Biochemist: How does an antibody grip a surface that mixes acidic and basic side chains with greasy patches and exposed backbone? That is the problem posed by this Asp23/Gls24 family envelope stress response protein from Nocardiopsis.

The target sequence is MTGLGHAVARDPGGRTDIPPRVVERVAVQALREVPEAGPARSRVVRAWMSGDNVRLRLRITVRYRRSVTGVADRVRSHVRERVEWATGGRVHHVDIEIAELVR

The starting Fv is VH: QVQLQQSGAELVKPGASVKLSCKASGYTFTRHYMNWVRQRPEQGLEWIGWIRPSSGRTQYNEKFKGKATLTTDTSSSTAYMQLSRLTSEDSAVYFCARHKQFGLLDYWGQGTLVTVSA VL: DIVMTQSPATLSVTPGDRVSLSCRASQSIVEFLHWYQQKSHESPRLLIKYASQLASGIPSRFSGSGSGSDFTLSINSVEPEDVGVYYCQNSDFSPDTFGAGTKLELK

A model of the two together, with the target as the first chain:
């Protein structure tokens, strides 16, 4: 076994052929599933991909009188799981921007 | 080559529990969710649930909550499903299937027959 | 839950026939639909992914079409080895659901 072979196991057909726009659609749908959160009016999501690694930036709304940090944490966790399930990859970061508090 | 080797047939009595296994090879076990699917005699496919080996997270079909419990042992690249309180309604072939992307089940085990008989 | 309805339940054919199998979703699933083939005493095998993309190693006589809620699996010229049951599967973020299957058999 060569030196690098023991560090990483690769599966047959494990490469991901997922356009960033598809990842963004998954992320937006996942965001809509989180109570007390919603998509901002524009530029809701952006995805960057490097191999199997995904980075996300989301612009969200949070319902007034709710913990912003609590809602953001739930958004981050839920979106990560849904995107990782969908893509088979790894979401390295989910950056959350609070665009608006809504009533 | 990707292979999913399932444990052998089970013949059990009503009320018992069984634990089925699915040993994976030919890929990085922790990079793919593992699914379980039931097929009763002369019936279609029913999705039971998935488990994410890297975290132990699961999602179950509501129909199977309380019936099926999914676990993994990452050191042996093996997924398990325990079926509890078996009845004749649980007699079926049970498949494990590897998730690739978007629900796609690209490799299936050979199936394990479970027969529940008094 | 999204209900997947397959028709017909059974399709009797002669080798060489062109056939179409229908799968309808109770709500739009865009293109997140997969087709599987299960031959007698075997496990299911991936046939078509994302409504229309042929899986690796699948003969070109198979094709898939449709989007939204109406999907079709076509076999251009049926061969005897195509006997089996064909299942569609919804995978659009909902819990996975399968249709009841269409059994393809020889006359």
């Amino acid at each position: 076994m060569t030196g690098l072979g023991h560090a990483v196991a690769r599966d047959p057909g494990g490469r991901t052929d997922i356009p960033p726009r598809v990842v963004e659609r998954v992320a937006v749908q996942a965001l809509r599933e989180v109570p007390e959160a919603g998509p901002a009016r524009s530029r809701v999501v952006r995805a960057w991909m490097s191999g199997d690694n995904v980075r996300l930036r989301l612009r969200i709304t949070v319902r007034y009188r709710r913990s912003v940090t609590g809602v953001a944490d739930r958004v981050r966790s839920h979106v990560r799981e849904r995107v990782e399930w969908a893509t088979g990859g790894r979401v390295h970061h989910v950056d959350i921007e609070i665009a608006e508090l809504v009533r | 080559q990707v292979q999913l080797q399932q444990s052998g047939a089970e013949l059990v009595k009503p009320g018992a529990s069984v634990k089925l296994s699915c040993k994976a090879s030919g890929y990085t076990f922790t990079r793919h969710y593992m699914n379980w699917v039931r097929q009763r005699p002369e019936q279609g496919l029913e999705w039971i649930g998935w488990i994410r080996p890297s975290s132990g997270r699961t999602q179950y079909n509501e129909k199977f909550k309380g019936k099926a419990t999914l676990t993994t042992d990452t050191s042996s690249s093996t997924a398990y499903m325990q079926l509890s309180r078996l009845t004749s309604e649980d007699s079926a072939v049970y498949f494990c299937a590897r998730h690739k992307q978007f629900g796609l089940l690209d490799y299936w085990g050979q199936g394990t027959l479970v027969t529940v008989s008094a | 839950d999204i209900v997947m309805t397959q028709s017909p339940a059974t399709l009797s054919v002669t080798p060489g026939d062109r056939v179409s199998l229908s799968c309808r979703a109770s709500q739009s699933i865009v293109e997140f639909l997969h087709w599987y083939q299960q031959k007698s005493h075997e496990s299911p095998r991936l046939l078509i992914k994302y409504a229309s993309q042929l899986a690796s190693g699948i003969p070109s006589r198979f094709s898939g079409s449709g989007s939204g809620s109406d999907f079709t699996l076509s076999i251009n010229s049926v061969e005897p080895e195509d006997v089996g049951v064909y299942y569609c599967q919804n995978s659009d973020f909902s819990p996975d659901t399968f249709g009841a299957g269409t059994k393809l058999e020889l006359k």

Structural biologist: Every structure and binding outcome here comes from computation rather than experiment. HC and LC mark the antibody's heavy and light chains, each numbered sequentially.

Biochemist: The first trial is HC Y33N, in CDR-H1. Worth it?

Structural biologist: Probably not; binding is predicted to fall sharply. HC Tyr33 hydrogen-bonds to target Glu81 and rests against both it and Trp85. With asparagine, no reliable pose emerges. That small amide presumably lacks the ring's reach and surface. The starting design remains the incumbent, our best so far.

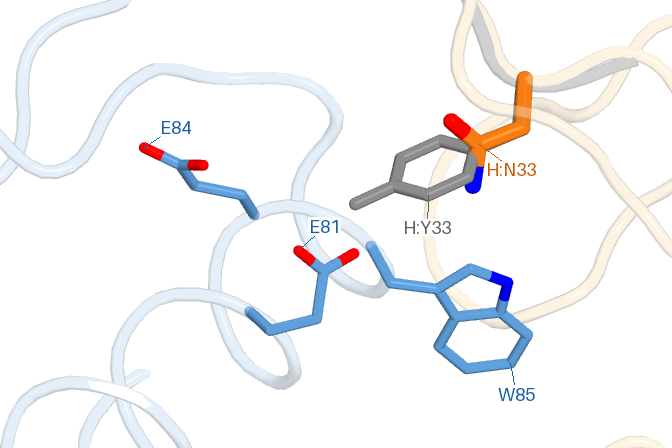
HC Y33N overlaid on the earlier pose, with the old side chain gray, the new orange, and target Glu81, Glu84 and Trp85 blue. The close-ups each come from a single predicted structure, whose polar contacts are dashed; only those that persist from model to model count as bonds in the text.

Biochemist: What do HC R52E and HC R98L do to affinity?

Structural biologist: They lower it greatly in the prediction, so both are dropped. HC Arg52 in CDR-H2 forms salt bridges with target Glu81 and Glu84, while HC Arg98 in CDR-H3 only grazes target Pro12. The variant cannot be placed confidently. An acid facing acids is the likelier culprit, though neither swap is isolated.

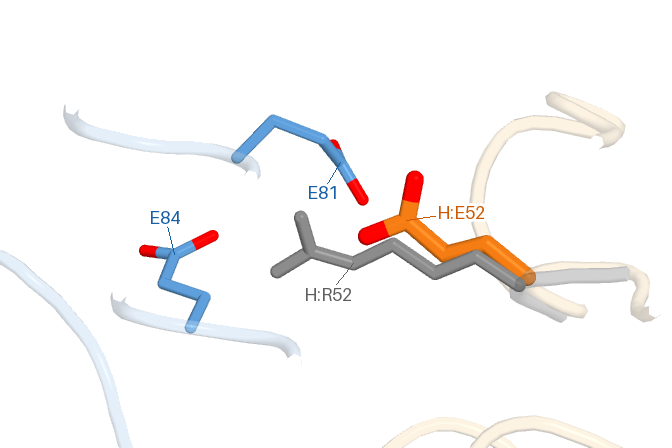
HC R52E overlaid on the earlier pose, beside target Glu81 and Glu84.

Biochemist: Tighter or looser after HC Y33R with LC V30I?

Structural biologist: Much looser, as modelled, and the incumbent stays. LC Val30 in CDR-L1 only brushes target Arg25, so suspicion falls on losing the tyrosine. Arginine could in principle pair with target Glu81, but no dependable pose appears.

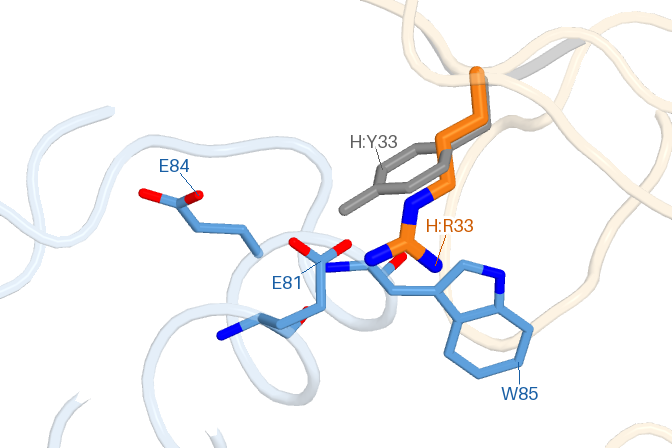
HC Y33R overlaid on the earlier pose, near target Glu81, Glu84 and Trp85.

Biochemist: Would HC Y33F with HC R98I be a gain or a loss?

Structural biologist: A large predicted loss, with no trustworthy pose, so neither is kept. Phenylalanine retains the ring but lacks the hydroxyl for bonding to target Glu81. That may matter, although losing HC Arg98 could also contribute.

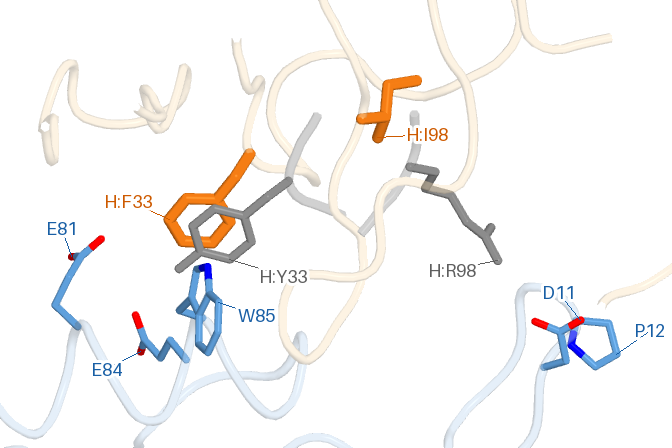
HC Y33F and HC R98I with target Asp11, Pro12, Glu81, Glu84 and Trp85.

Biochemist: Is the HC H32Y variant a weaker or stronger partner?

Structural biologist: Apparently neither, by prediction, so the incumbent holds. This CDR-H1 histidine has no steady contact, and tyrosine just skims target Pro12. The pose shifts: HC Phe102 gains packing on target Trp85 and LC Phe32 on Arg25, but HC Tyr33 stops packing on Glu81 and HC His99 loses its bond to the Trp85 backbone. These may cancel.

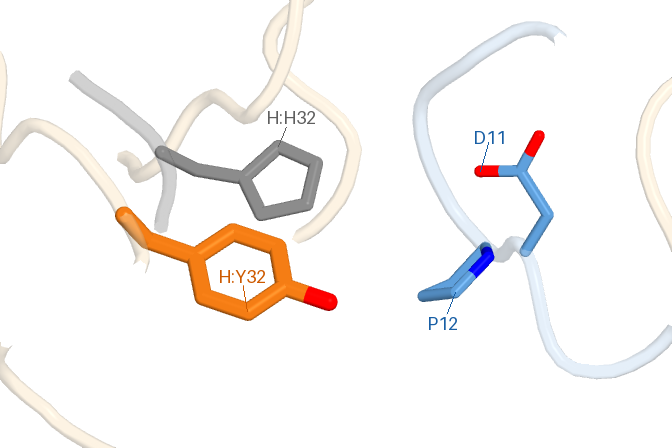
HC H32Y near target Asp11 and Pro12.

Biochemist: Would HC Y33V with HC R98N bind more weakly than the incumbent, or more strongly?

Structural biologist: Far more weakly, the prediction says, and both are discarded. No convincing pose forms. Valine offers neither a ring for target Trp85 nor a hydrogen bond for Glu81, though the swap near Pro12 again clouds the blame.

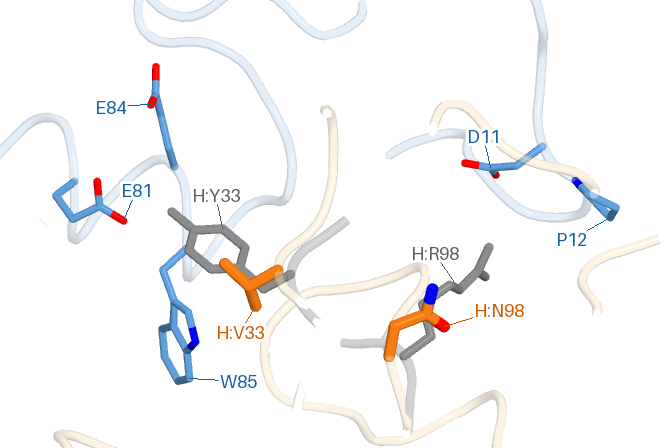
HC Y33V and HC R98N overlaid on the earlier pose, with target Asp11, Pro12, Glu81, Glu84 and Trp85.

Biochemist: What about LC P95G, in CDR-L3? Worth making?

Structural biologist: Probably, yes. A gain in binding is predicted, making this the incumbent. Neither residue steadily touches the target, but the pose shifts. LC Asp92 gains a salt bridge with target Arg82, and LC Phe93 now leans on Glu81 and Trp85. HC Tyr33, Gln101 and Phe102 give up packing on target Glu81, Ile18 and Val26, respectively. Glycine's flexibility may let the loop settle better.

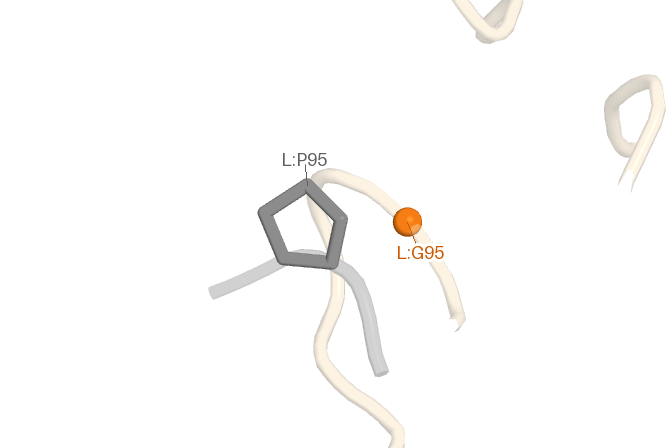
LC P95G, with no target residue close enough to draw.

Biochemist: How do HC F102L and LC E31L affect affinity?

Structural biologist: They raise it in the model, and both carry forward. In CDR-H3, leucine keeps the phenylalanine's packing on target Ile18, Val22 and Ala86 and its backbone bond to Ala86, while letting go of Leu4 and Val8. LC Leu31 in CDR-L1 loses the glutamate's faint touch on target Arg25.

The pose moves, bringing HC Val2 against target Pro12 and letting HC Arg98 and Gln101 bond to the backbones of Pro12 and Thr16. HC Trp50 leaves target Trp85. A smaller hydrophobe may seat the loop better, but the credit cannot be divided.

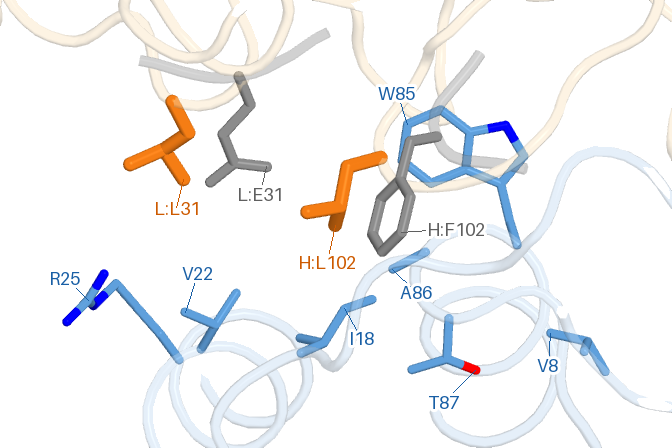
HC F102L and LC E31L with target Val8, Ile18, Val22, Arg25, Trp85, Ala86 and Thr87.

Biochemist: Tighter or looser with HC H99Q and LC I29E?

Structural biologist: Tighter, as computed, giving a new incumbent. HC His99 in CDR-H3 by now only packs on target Trp85; glutamine does that and restores the bond to its backbone. In CDR-L1, LC Ile29 has no steady contact, whereas glutamate forms a salt bridge with target Arg25. Either could be responsible. HC Trp50 also returns to target Trp85 and HC Gln101 packs on Thr16, though HC Arg52 loses its bridge to Glu81.

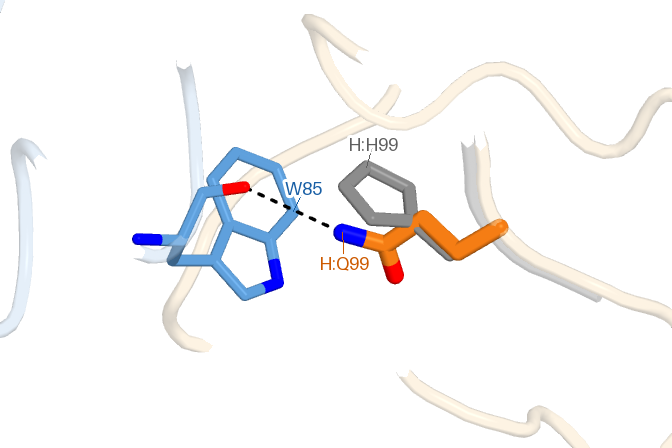
HC H99Q beside target Trp85.

Biochemist: LC F32V with LC S91M: gain or loss?

Structural biologist: A heavy loss is expected, so the incumbent stands. LC Phe32 in CDR-L1 covers target Val22, Val26 and Trp85, and valine holds none of them. In CDR-L3, methionine packs on Trp85, which LC Ser91 scarcely reaches. Contacts rearrange elsewhere, including HC Gln101 losing its bond to target Thr16. Uncovering the greasy patch plausibly costs much, but the swaps come together.

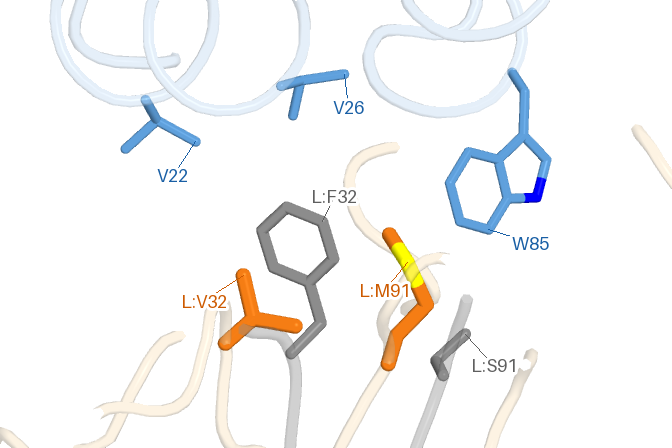
LC F32V and LC S91M with target Val22, Val26 and Trp85.

Biochemist: Do LC Y50E and LC F93W make a weaker or stronger partner?

Structural biologist: Neither, it appears; predicted binding is about level, and we keep the incumbent. Glutamate in CDR-L2 loses the tyrosine's light touch on target Thr16. Tryptophan retains LC Phe93's packing on target Glu81, Arg82 and Trp85, adding His78 and a hydrogen bond to Glu81. HC Arg31 also gains a bridge to target Asp11. The contacts don't explain why no benefit follows.

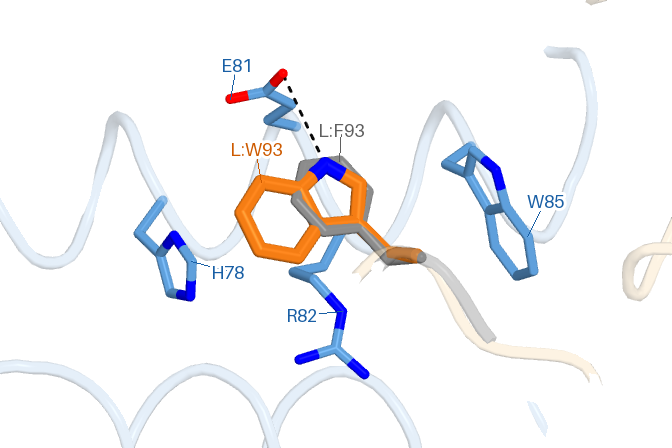
LC F93W with target His78, Glu81, Arg82 and Trp85.

Biochemist: Would HC Y33R with HC Q101N bind more weakly or more strongly?

Structural biologist: Much more weakly, most likely; the prediction finds no credible pose, and both are dropped. HC Tyr33 now packs only on target Trp85. HC Gln101 lies along target Arg15, Thr16, Ile18 and Thr87, bonding to the Thr16 backbone. Asparagine may fall short, but HC Y33R also features in an earlier large loss.

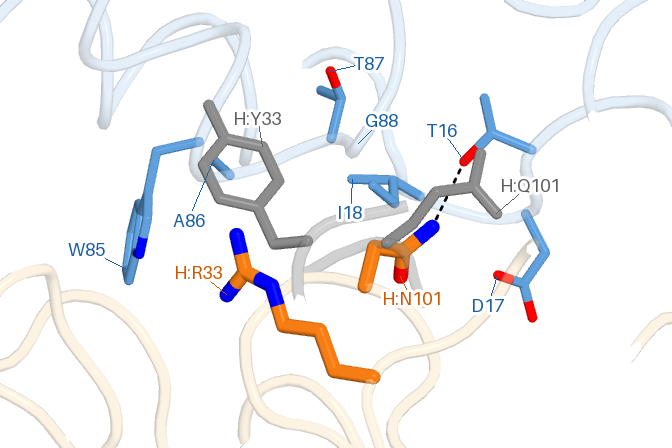
HC Q101N and HC Y33R overlaid on the earlier pose, with target Thr16, Asp17, Ile18, Trp85, Ala86, Thr87 and Gly88.

Biochemist: Are HC G26S and HC Y33L worth it?

Structural biologist: Probably not; a steep fall in binding is predicted, leaving the incumbent in place. HC position 26 in CDR-H1 makes no steady contact either way, and leucine hardly reaches target Trp85. Despite new contacts elsewhere, HC Arg52 loses its bridge to target Glu84 and HC Gln99 its bond to Trp85. The tyrosine may support its neighbours, although replacing glycine could also strain the loop.

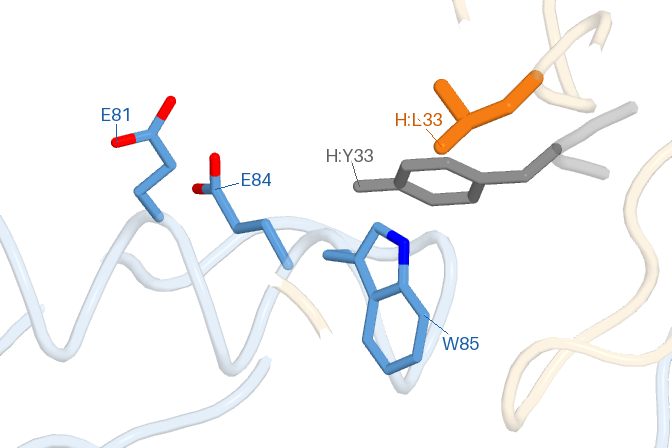
HC Y33L near target Glu81, Glu84 and Trp85.

Biochemist: What does LC S91M alone do to affinity?

Structural biologist: Lowers it, by prediction, so serine stays. Methionine turns a glancing contact with target Trp85 into packing, which doesn't explain the drop; crowding is one possibility. The loss is smaller than with LC F32V included, suggesting that removing the phenylalanine adds its own cost.

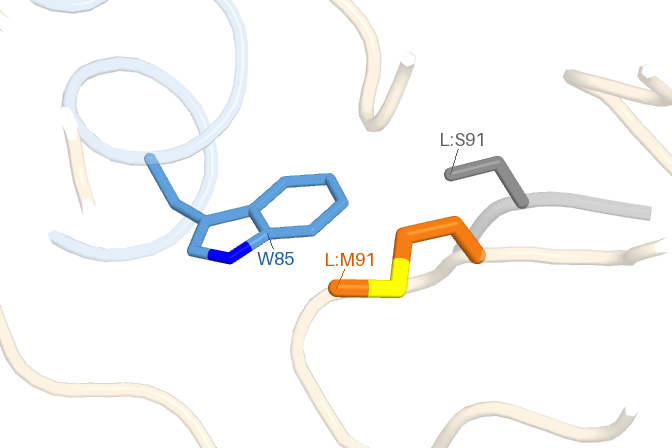
LC S91M beside target Trp85.

Biochemist: Tighter or looser after HC R57M?

Structural biologist: Looser, as modelled, and it is not kept. This CDR-H2 arginine both packs on target Glu81 and forms a salt bridge with it. Methionine preserves only the packing, and HC Gln99 loses its bond to the target Trp85 backbone. The charge appears to matter.

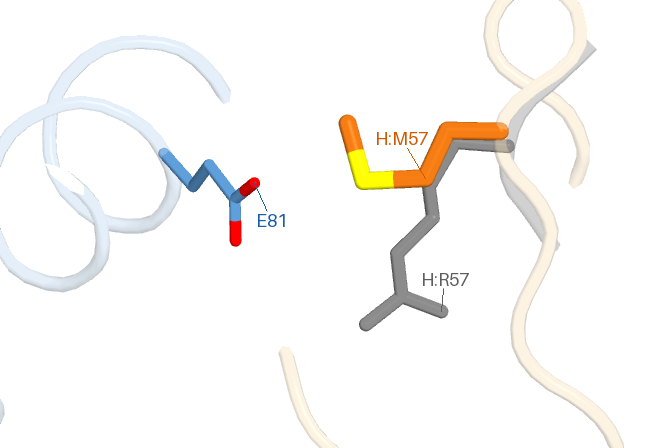
HC R57M beside target Glu81.

Biochemist: Which design comes out best?

Structural biologist: The one carrying HC H99Q and F102L with LC I29E, E31L and P95G. It is predicted to bind far better than the start, with a confidently modelled interface.

Its sequence is VH: QVQLQQSGAELVKPGASVKLSCKASGYTFTRHYMNWVRQRPEQGLEWIGWIRPSSGRTQYNEKFKGKATLTTDTSSSTAYMQLSRLTSEDSAVYFCARQKQLGLLDYWGQGTLVTVSA VL: DIVMTQSPATLSVTPGDRVSLSCRASQSEVLFLHWYQQKSHESPRLLIKYASQLASGIPSRFSGSGSGSDFTLSINSVEPEDVGVYYCQNSDFSGDTFGAGTKLELK

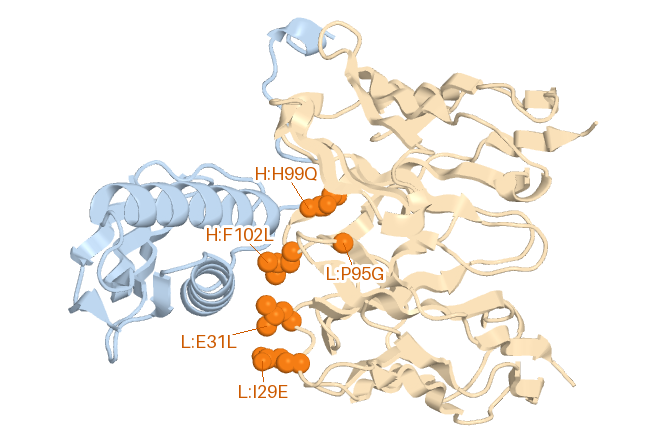
The final complex, with the target pale blue, the binder pale orange, and side chains that differ from the start as orange spheres.

Biochemist: So what does this target want?

Structural biologist: The predictions favor surrounding target Trp85 with aromatics: HC Tyr33 and Trp50, and LC Phe32 and Phe93. LC Phe32 and HC Leu102 cover the greasy patch around target Val22, while HC Gln99 and Gln101 bond to exposed backbone. Charges are best matched, with HC Arg31, Arg52 and Arg57 facing target Asp52, Glu84 and Glu81, and LC Glu29 and Asp92 facing target Arg25 and Arg82. Glycine is preferred to proline at LC 95, apparently for flexibility.

They argue against replacing HC Tyr33, since every variant without it fares far worse, though most carry another swap. They also disfavor removing positive charge opposite the target's glutamates, shrinking LC Phe32, or putting methionine at LC 91, where extra contact comes with weaker predicted binding.